Biochemist: The target is a hydrogenase protein from Gammaproteobacteria.

Target sequence: MCIGVPVQVISPGQWFAKCRDRHGELIDVDIRLVAPPLAGAWLLTFGGAARREMDEAEAAEVLAALDSLEQAMLTQSDPLTGFADLLSRTPELPEHLKK

Starting binder: HLPVDKKKLKKILHSFLKISSKYLERYEDHLSDEELKNFKAMKKIAEQEPEKVDIKELVKVAEDNEDLVKFVFSEEPSMFAMFKITIQLLKSP

Modelled complex:
């Protein structure tokens, strides 16, 4: 699988950390490419290897996205249902769109 | 563990582009020349039936418009995360 999945460090080791995945399962994650994480840290993982640490807000956003995609795959639901009100919003223009 | 249904992922990505293109119509005058080119490609693909759209073309158009889609969903960061994950899943073998 070629996507980044957030996992939470339970106990760090030298080359691997025990982490909890989004389903609650304990897994070993290769941490040799990142700074040694602390217990409770969130890691962005690809194929069982950590690529970087992520803050808690980013992890929550990615986990929510994965949950929504999983629900869409398991059901015939459209995860973008109800975003019609987005079309009525006028958010503040980002810097690159301001002239 | 994530079930992969590329037909459904294609429809989801197409929906992102359709919603984004409709939202961005009111901001067309604010787009740079490159952004306007990318927006026009997004509009064209959004008008097609999702079942008839080529996945490779859809992914290219989505990637070219990543910043514009980020703007559209700026108040919904988990939705932008979903957009990016959907692209990566469609690119996977």
């Amino acid at each position: 699988m070629c996507i980044g999945v957030p996992v939470q460090v339970i106990s760090p080791g030298q080359w691997f950390a025990k982490c909890r995945d989004r389903h609650g399962e304990l897994i070993d994650v290769d941490i040799r490419l990142v700074a040694p994480p602390l217990a409770g840290a969130w890691l962005l993982t690809f194929g069982g290897a950590a690529r970087r640490e992520m803050d808690e807000a980013e992890a929550a956003e990615v986990l929510a996205a994965l949950d929504s995609l999983e629900q869409a795959m398991l059901t015939q639901s459209d995860p973008l249902t109800g975003f019609a009100d987005l079309l009525s919003r006028t958010p503040e223009l980002p810097e690159h769109l301001k002239k | 563990h994530l079930p992969v249904d590329k037909k459904k992922l294609k429809k989801i990505l197409h929906s992102f582009l359709k919603i984004s293109s409709k939202y961005l119509e009111r901001y067309e005058d604010h787009l740079s020349d490159e952004e306007l080119k990318n927006f026009k490609a997004m509009k064209k693909i959004a008008e097609q039936e999702p079942e008839k759209v080529d996945i490779k073309e859809l992914v290219k158009v989505a990637e070219d418009n990543e910043d514009l889609v980020k703007f559209v969903f700026s108040e919904e960061p988990s939705m932008f995360a979903m957009f990016k994950i959907t692209i990566q899943l469609l690119k996977s073998p």

Structural biologist: All structures and binding effects here are computed, not measured.

Biochemist: What does I19F do in the binder's first helix?

Structural biologist: I19 rests against target L80. The change is predicted to be neutral and is left out. The ring also reaches target F83, L86 and L87, but binder E76 loses its salt bridge to target R89, perhaps offsetting that gain.

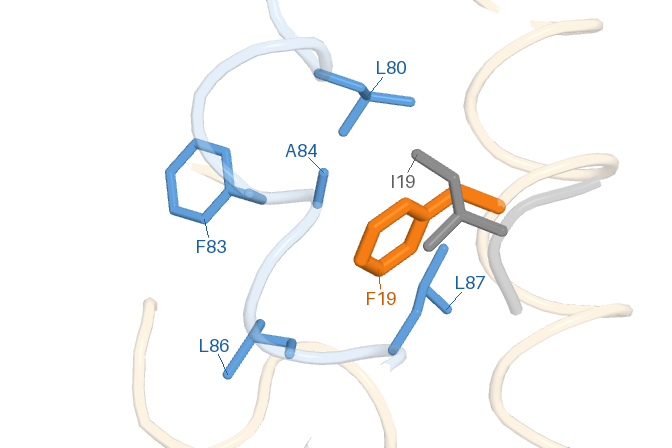
I19F (old side chain gray, new orange) among target L80, F83, L86 and L87 (blue). Dashes in these pictures mark polar contacts in a single prediction; the description keeps to bonds found in a majority of the models.

Biochemist: What about R26K/S78P, in the first and fourth helices?

Structural biologist: R26 hydrogen-bonds to the target backbone at L87 and R89; S78 touches target E61. Predicted affinity holds steady, so neither is kept. Lysine preserves those bonds, and proline adds target A64 to little apparent effect.

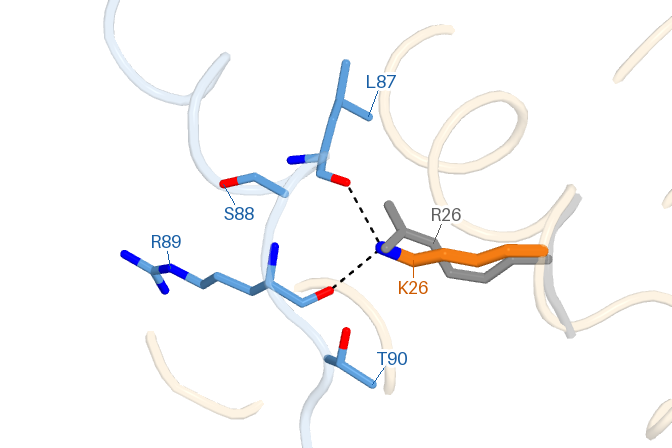
R26K beside target L87, R89 and T90.

Biochemist: And H30F, at the end of the first helix?

Structural biologist: H30 lies against target L97. The variant scores level with the start, which remains the running best. Phenylalanine picks up target L93 as binder F71 loses it, suggesting a mere exchange of hydrophobic contact.

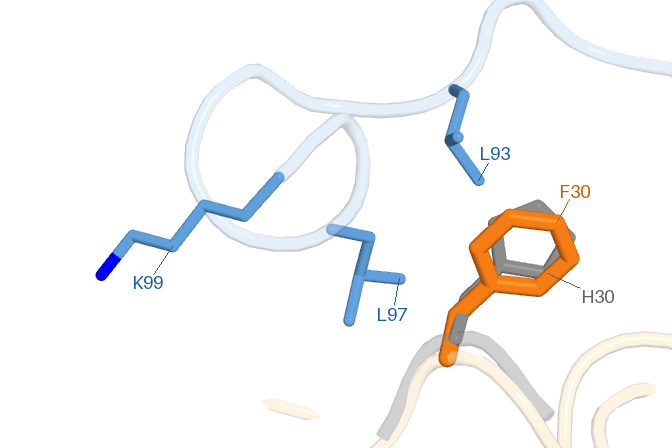
H30F with target L93, L97 and K99.

Biochemist: How does S15H/M82Y fare?

Structural biologist: S15, in the first helix, touches target L80; M82, in the fourth, meets target A65, L69 and P79. Predicted binding is weaker, and both changes are dropped. Histidine hydrogen-bonds to target D78 and tyrosine adds target S68, but binder I12 and I85 lose target P79 and L69, respectively. Either bulkier residue might disturb the surrounding packing.

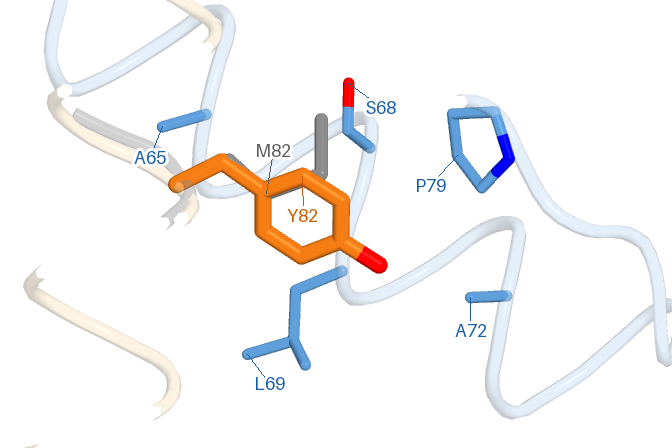
M82Y among target A65, S68, L69 and P79.

Biochemist: What happens with E35N, in the second helix?

Structural biologist: E35 hydrogen-bonds to target H96. Predicted affinity increases, making this the running best. Asparagine instead lies against target L97 and bonds to its backbone, while binder Y27 and H30 gain bonds to the target backbone at P91 and K99. A shorter, uncharged side chain may let the target's tail settle closer.

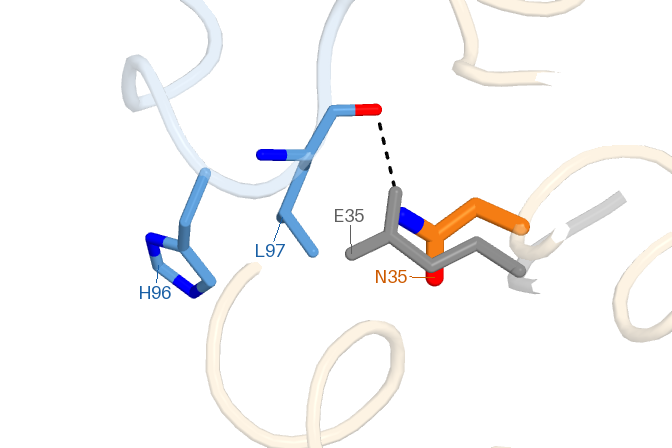
E35N beside target H96 and L97.

Biochemist: On that background, what about P3M/S92I, in the terminal loops?

Structural biologist: P3 contacts target E70, M73 and L74; S92 grazes target C2. The predicted effect is negligible, and neither stays. Isoleucine sits against target C2 but methionine only brushes target M73, so gain and loss may cancel.

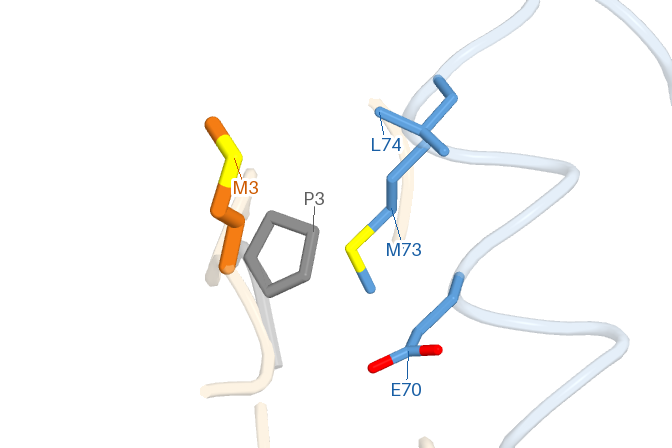
P3M near target E70, M73 and L74.

Biochemist: And Y27F/F71V?

Structural biologist: Y27, in the first helix, touches target L93 and bonds to the backbone of target P91. F71, in the third, spans target P91 through P94, plus L97. Predicted binding is similar, leaving the running best in place. The hydroxyl's bond disappears and valine retains only target P94 and L97; new packing around target F83 may compensate.

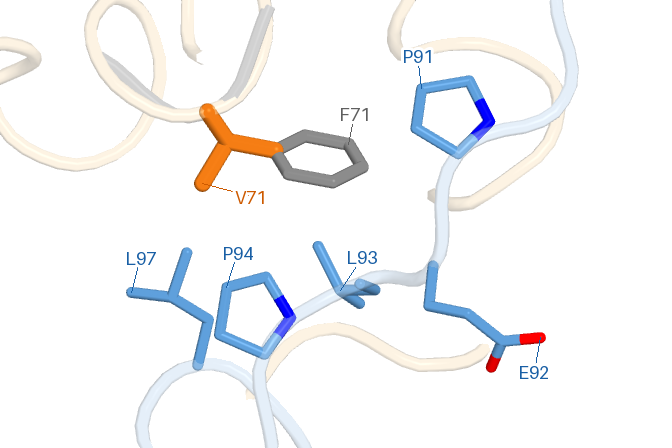
F71V facing target P91, L93, P94 and L97.

Biochemist: What does H30Q do?

Structural biologist: H30 now shares a backbone-to-backbone hydrogen bond with target K99. The change is predicted to be neutral and is set aside. Glutamine keeps that bond, which needs no side-chain atoms.

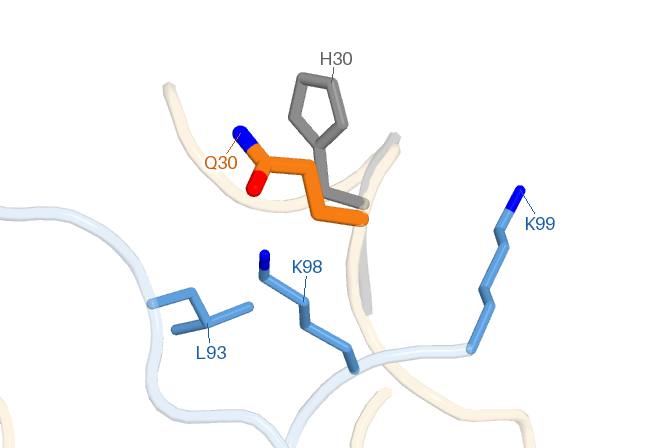
H30Q near target L93, K98 and K99.

Biochemist: How about F16A/M79V, in the first and fourth helices?

Structural biologist: Both original residues touch target L80. The variant scores alongside the running best and is not kept. Alanine scarcely reaches that leucine and valine shifts to target F83, but binder M82 now contacts target L80, possibly filling in.

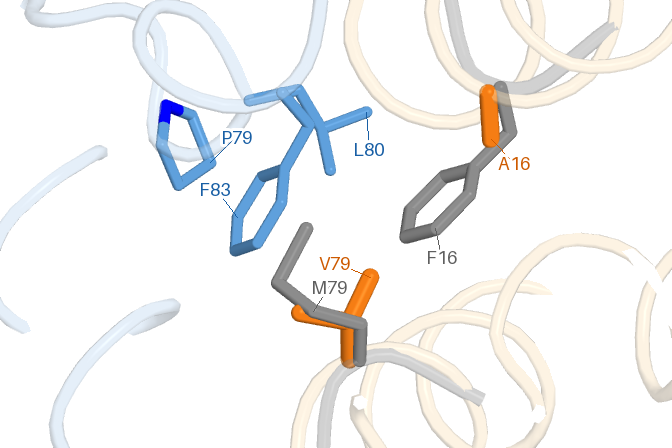
F16A/M79V around target P79, L80 and F83.

Biochemist: And M82F?

Structural biologist: M82 sits among target A65, S68, L69 and P79. Predicted affinity hardly moves, so methionine stays. Phenylalanine meets the same residues, suggesting that this largely nonpolar site has room for a ring.

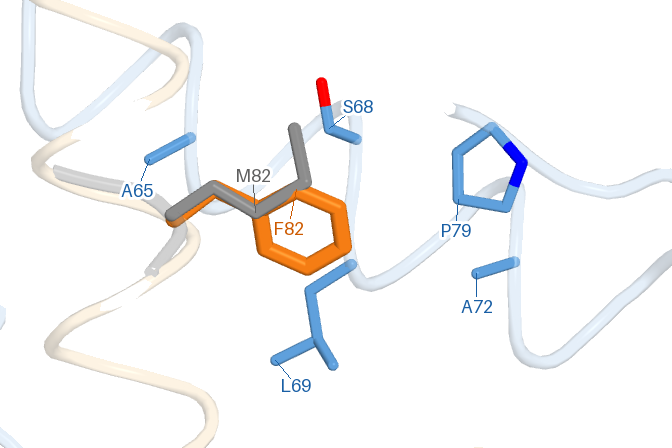
M82F among target A65, S68, L69 and P79.

Biochemist: What comes of I12A/Q88L?

Structural biologist: I12, in the first helix, leans on target P79; Q88, in the fourth, skims target I3. Predicted binding is far weaker, and the pair is discarded. The complex cannot be modelled reliably, so the new contacts are unknown. Losing isoleucine's hydrophobic bulk is a plausible cause, but neither change is isolated.

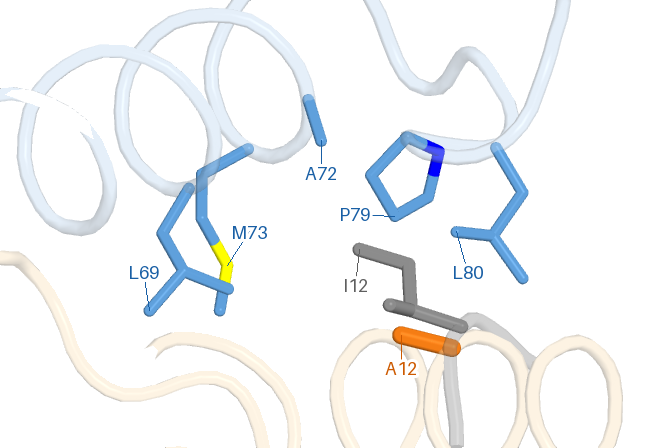
I12A with target L69, M73, P79 and L80.

Biochemist: What about F16R/F71Q?

Structural biologist: F16 contacts target L80, and F71 covers target P91 through P94 and L97. The predicted effect is strongly negative, so neither is retained. Arginine still touches target L80, while glutamine keeps only target P94 and L97. Since alanine and valine are tolerated at these respective positions in other pairs, polarity against hydrophobic surfaces seems likelier to blame than the missing rings.

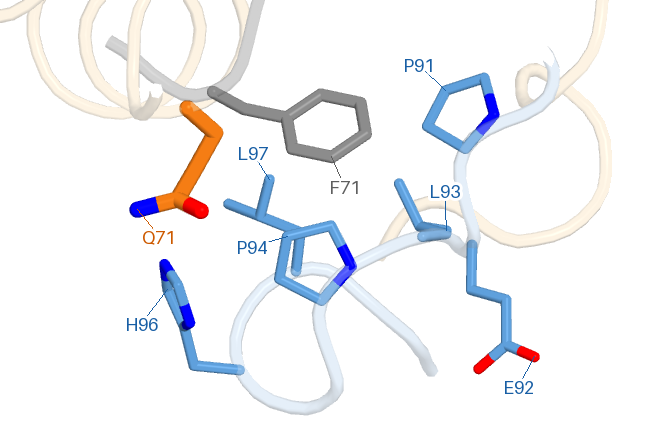
F71Q facing target P91, L93, P94 and L97.

Biochemist: And K8R, early in the first helix?

Structural biologist: K8 touches target A72, M73 and Q76 and bonds to the target backbone at Q76 and S77. Predicted binding is essentially unchanged, so arginine is not adopted. It keeps the positive charge, the contacts with target M73 and Q76 and the bond to target S77, apparently doing much the same job.

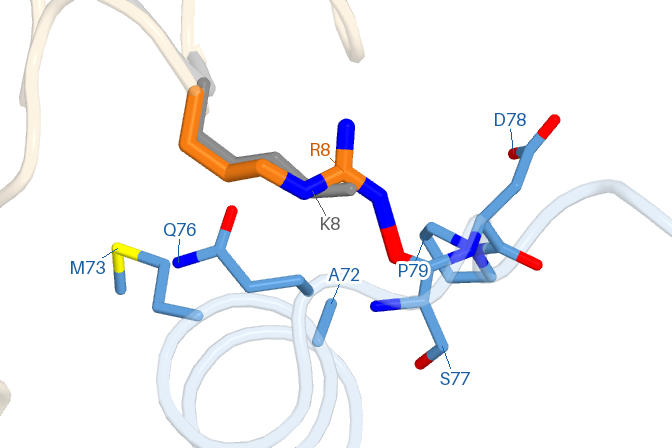
K8R beside target M73, Q76 and S77.

Biochemist: How does K8E/R26K compare?

Structural biologist: K8 has those same contacts, and R26 bonds to the target backbone at L87 and R89. Predicted binding is stronger, and both join E35N in the running best. Glutamate loses the backbone bonds but still touches target M73 and Q76; K26 keeps its bonds and adds target T90. Binder S15 also gains a hydrogen bond to target D78. These additions may help, though neither change can be credited alone.

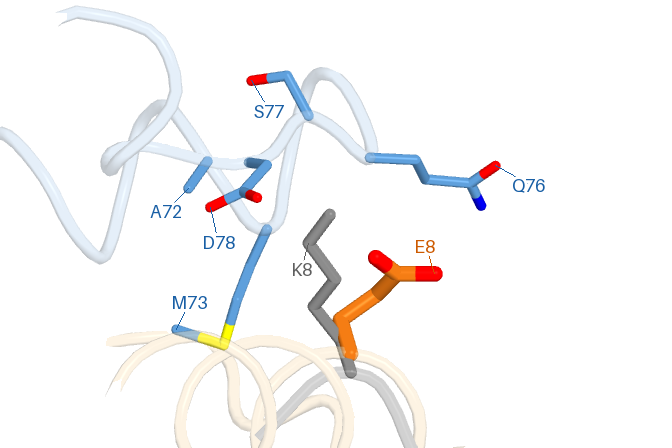
K8E beside target M73, Q76 and D78.

Biochemist: What does L68I do in the third helix?

Structural biologist: L68 rests on target L97. The predicted effect is neutral, and leucine stays. Isoleucine nearly loses that contact, perhaps balanced by binder N35 and D67 engaging target H96.

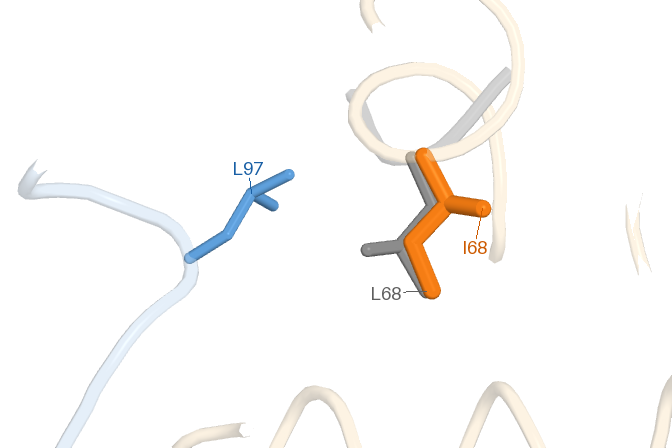
L68I next to target L97.

Biochemist: And M82I?

Structural biologist: Here M82 contacts target A65, L69 and P79. Predicted affinity decreases sharply, so the change is rejected. Isoleucine gains target S68 but loses target P79, and binder S78 parts from target E61. Shorter and branched near the backbone, it probably cannot bridge the target's helix and loop as methionine and phenylalanine do.

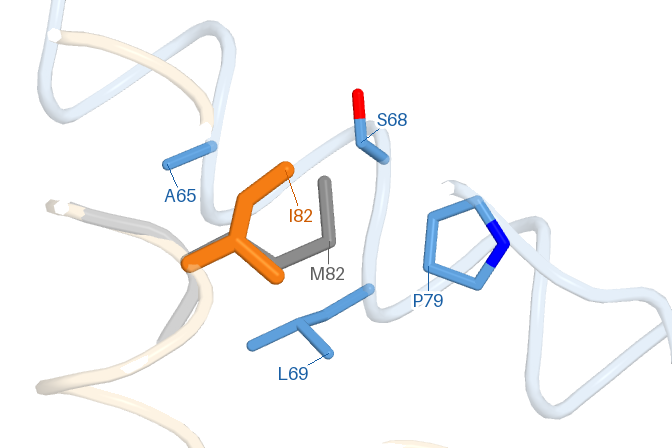
M82I among target A65, S68, L69 and P79.

Biochemist: What about L2M/Y23H?

Structural biologist: L2, in the opening loop, touches target E70 and M73; Y23, in the first helix, meets target L86 and L87. The pair scores about even with the running best and is left out. Methionine adds target L66, while histidine trades the leucine packing for target R89 and a bond to the backbone of target L86, seemingly a fair exchange.

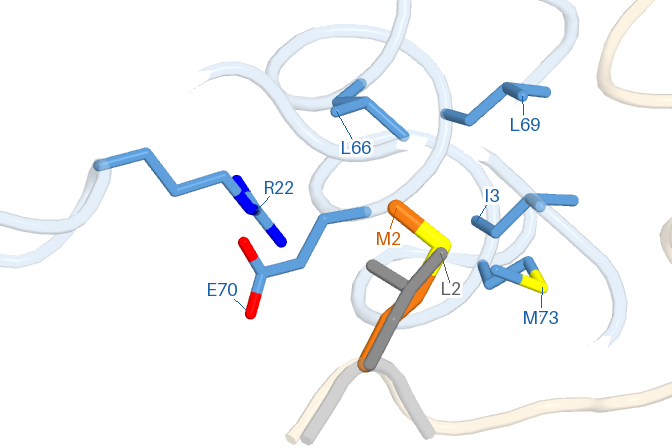
L2M near target L66, E70 and M73.

Biochemist: And I19F on the current background?

Structural biologist: I19 again touches only target L80. The change is predicted to be beneficial and is kept. The ring spans target L80, F83, L86 and L87, plausibly covering this hydrophobic patch more fully. Those contacts match the earlier, neutral I19F, so they alone don't explain the difference; this time, though, no salt bridge is lost, and binder E76 gains contact with target L86.

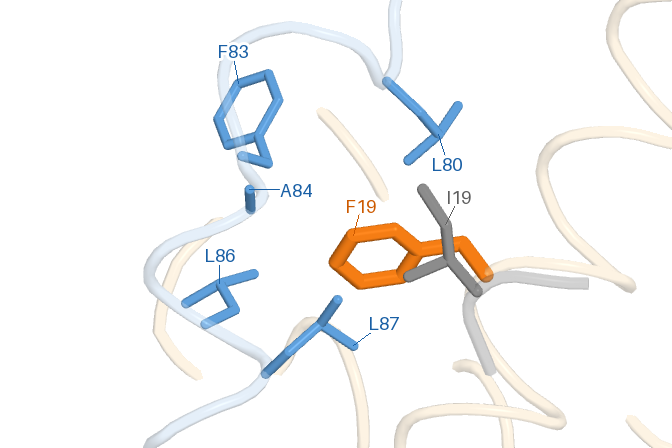
I19F among target L80, F83, L86 and L87.

Biochemist: Which design is best overall?

Structural biologist: K8E/I19F/R26K/E35N, whose predicted binding is far stronger than the start's.

Its sequence: HLPVDKKELKKILHSFLKFSSKYLEKYEDHLSDENLKNFKAMKKIAEQEPEKVDIKELVKVAEDNEDLVKFVFSEEPSMFAMFKITIQLLKSP

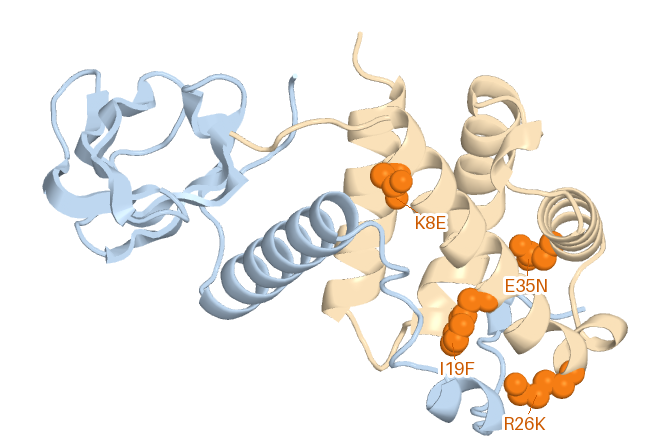
The final complex, with the target pale blue, the binder pale orange and the changed side chains as orange spheres.

Biochemist: What does this target want from a binder?

Structural biologist: The predictions favor a broad hydrophobic face edged with hydrogen bonds to the target's backbone. Binder F19 covers target L80, F83, L86 and L87, although its advantage appears only alongside the other retained changes. Binder position 82 suits a long nonpolar side chain, methionine or phenylalanine, reaching from target L69 to P79, which binder I12 also contacts. Along the target's tail, the predictions favor a small neutral amide at binder position 35. Binder E8 and K26 are favored as a pair.

They disfavor isoleucine at binder position 82, polar residues at 16 and 71 together, and the pairs I12A/Q88L and S15H/M82Y. Binder position 30, which bonds through its backbone, appears tolerant of different side chains.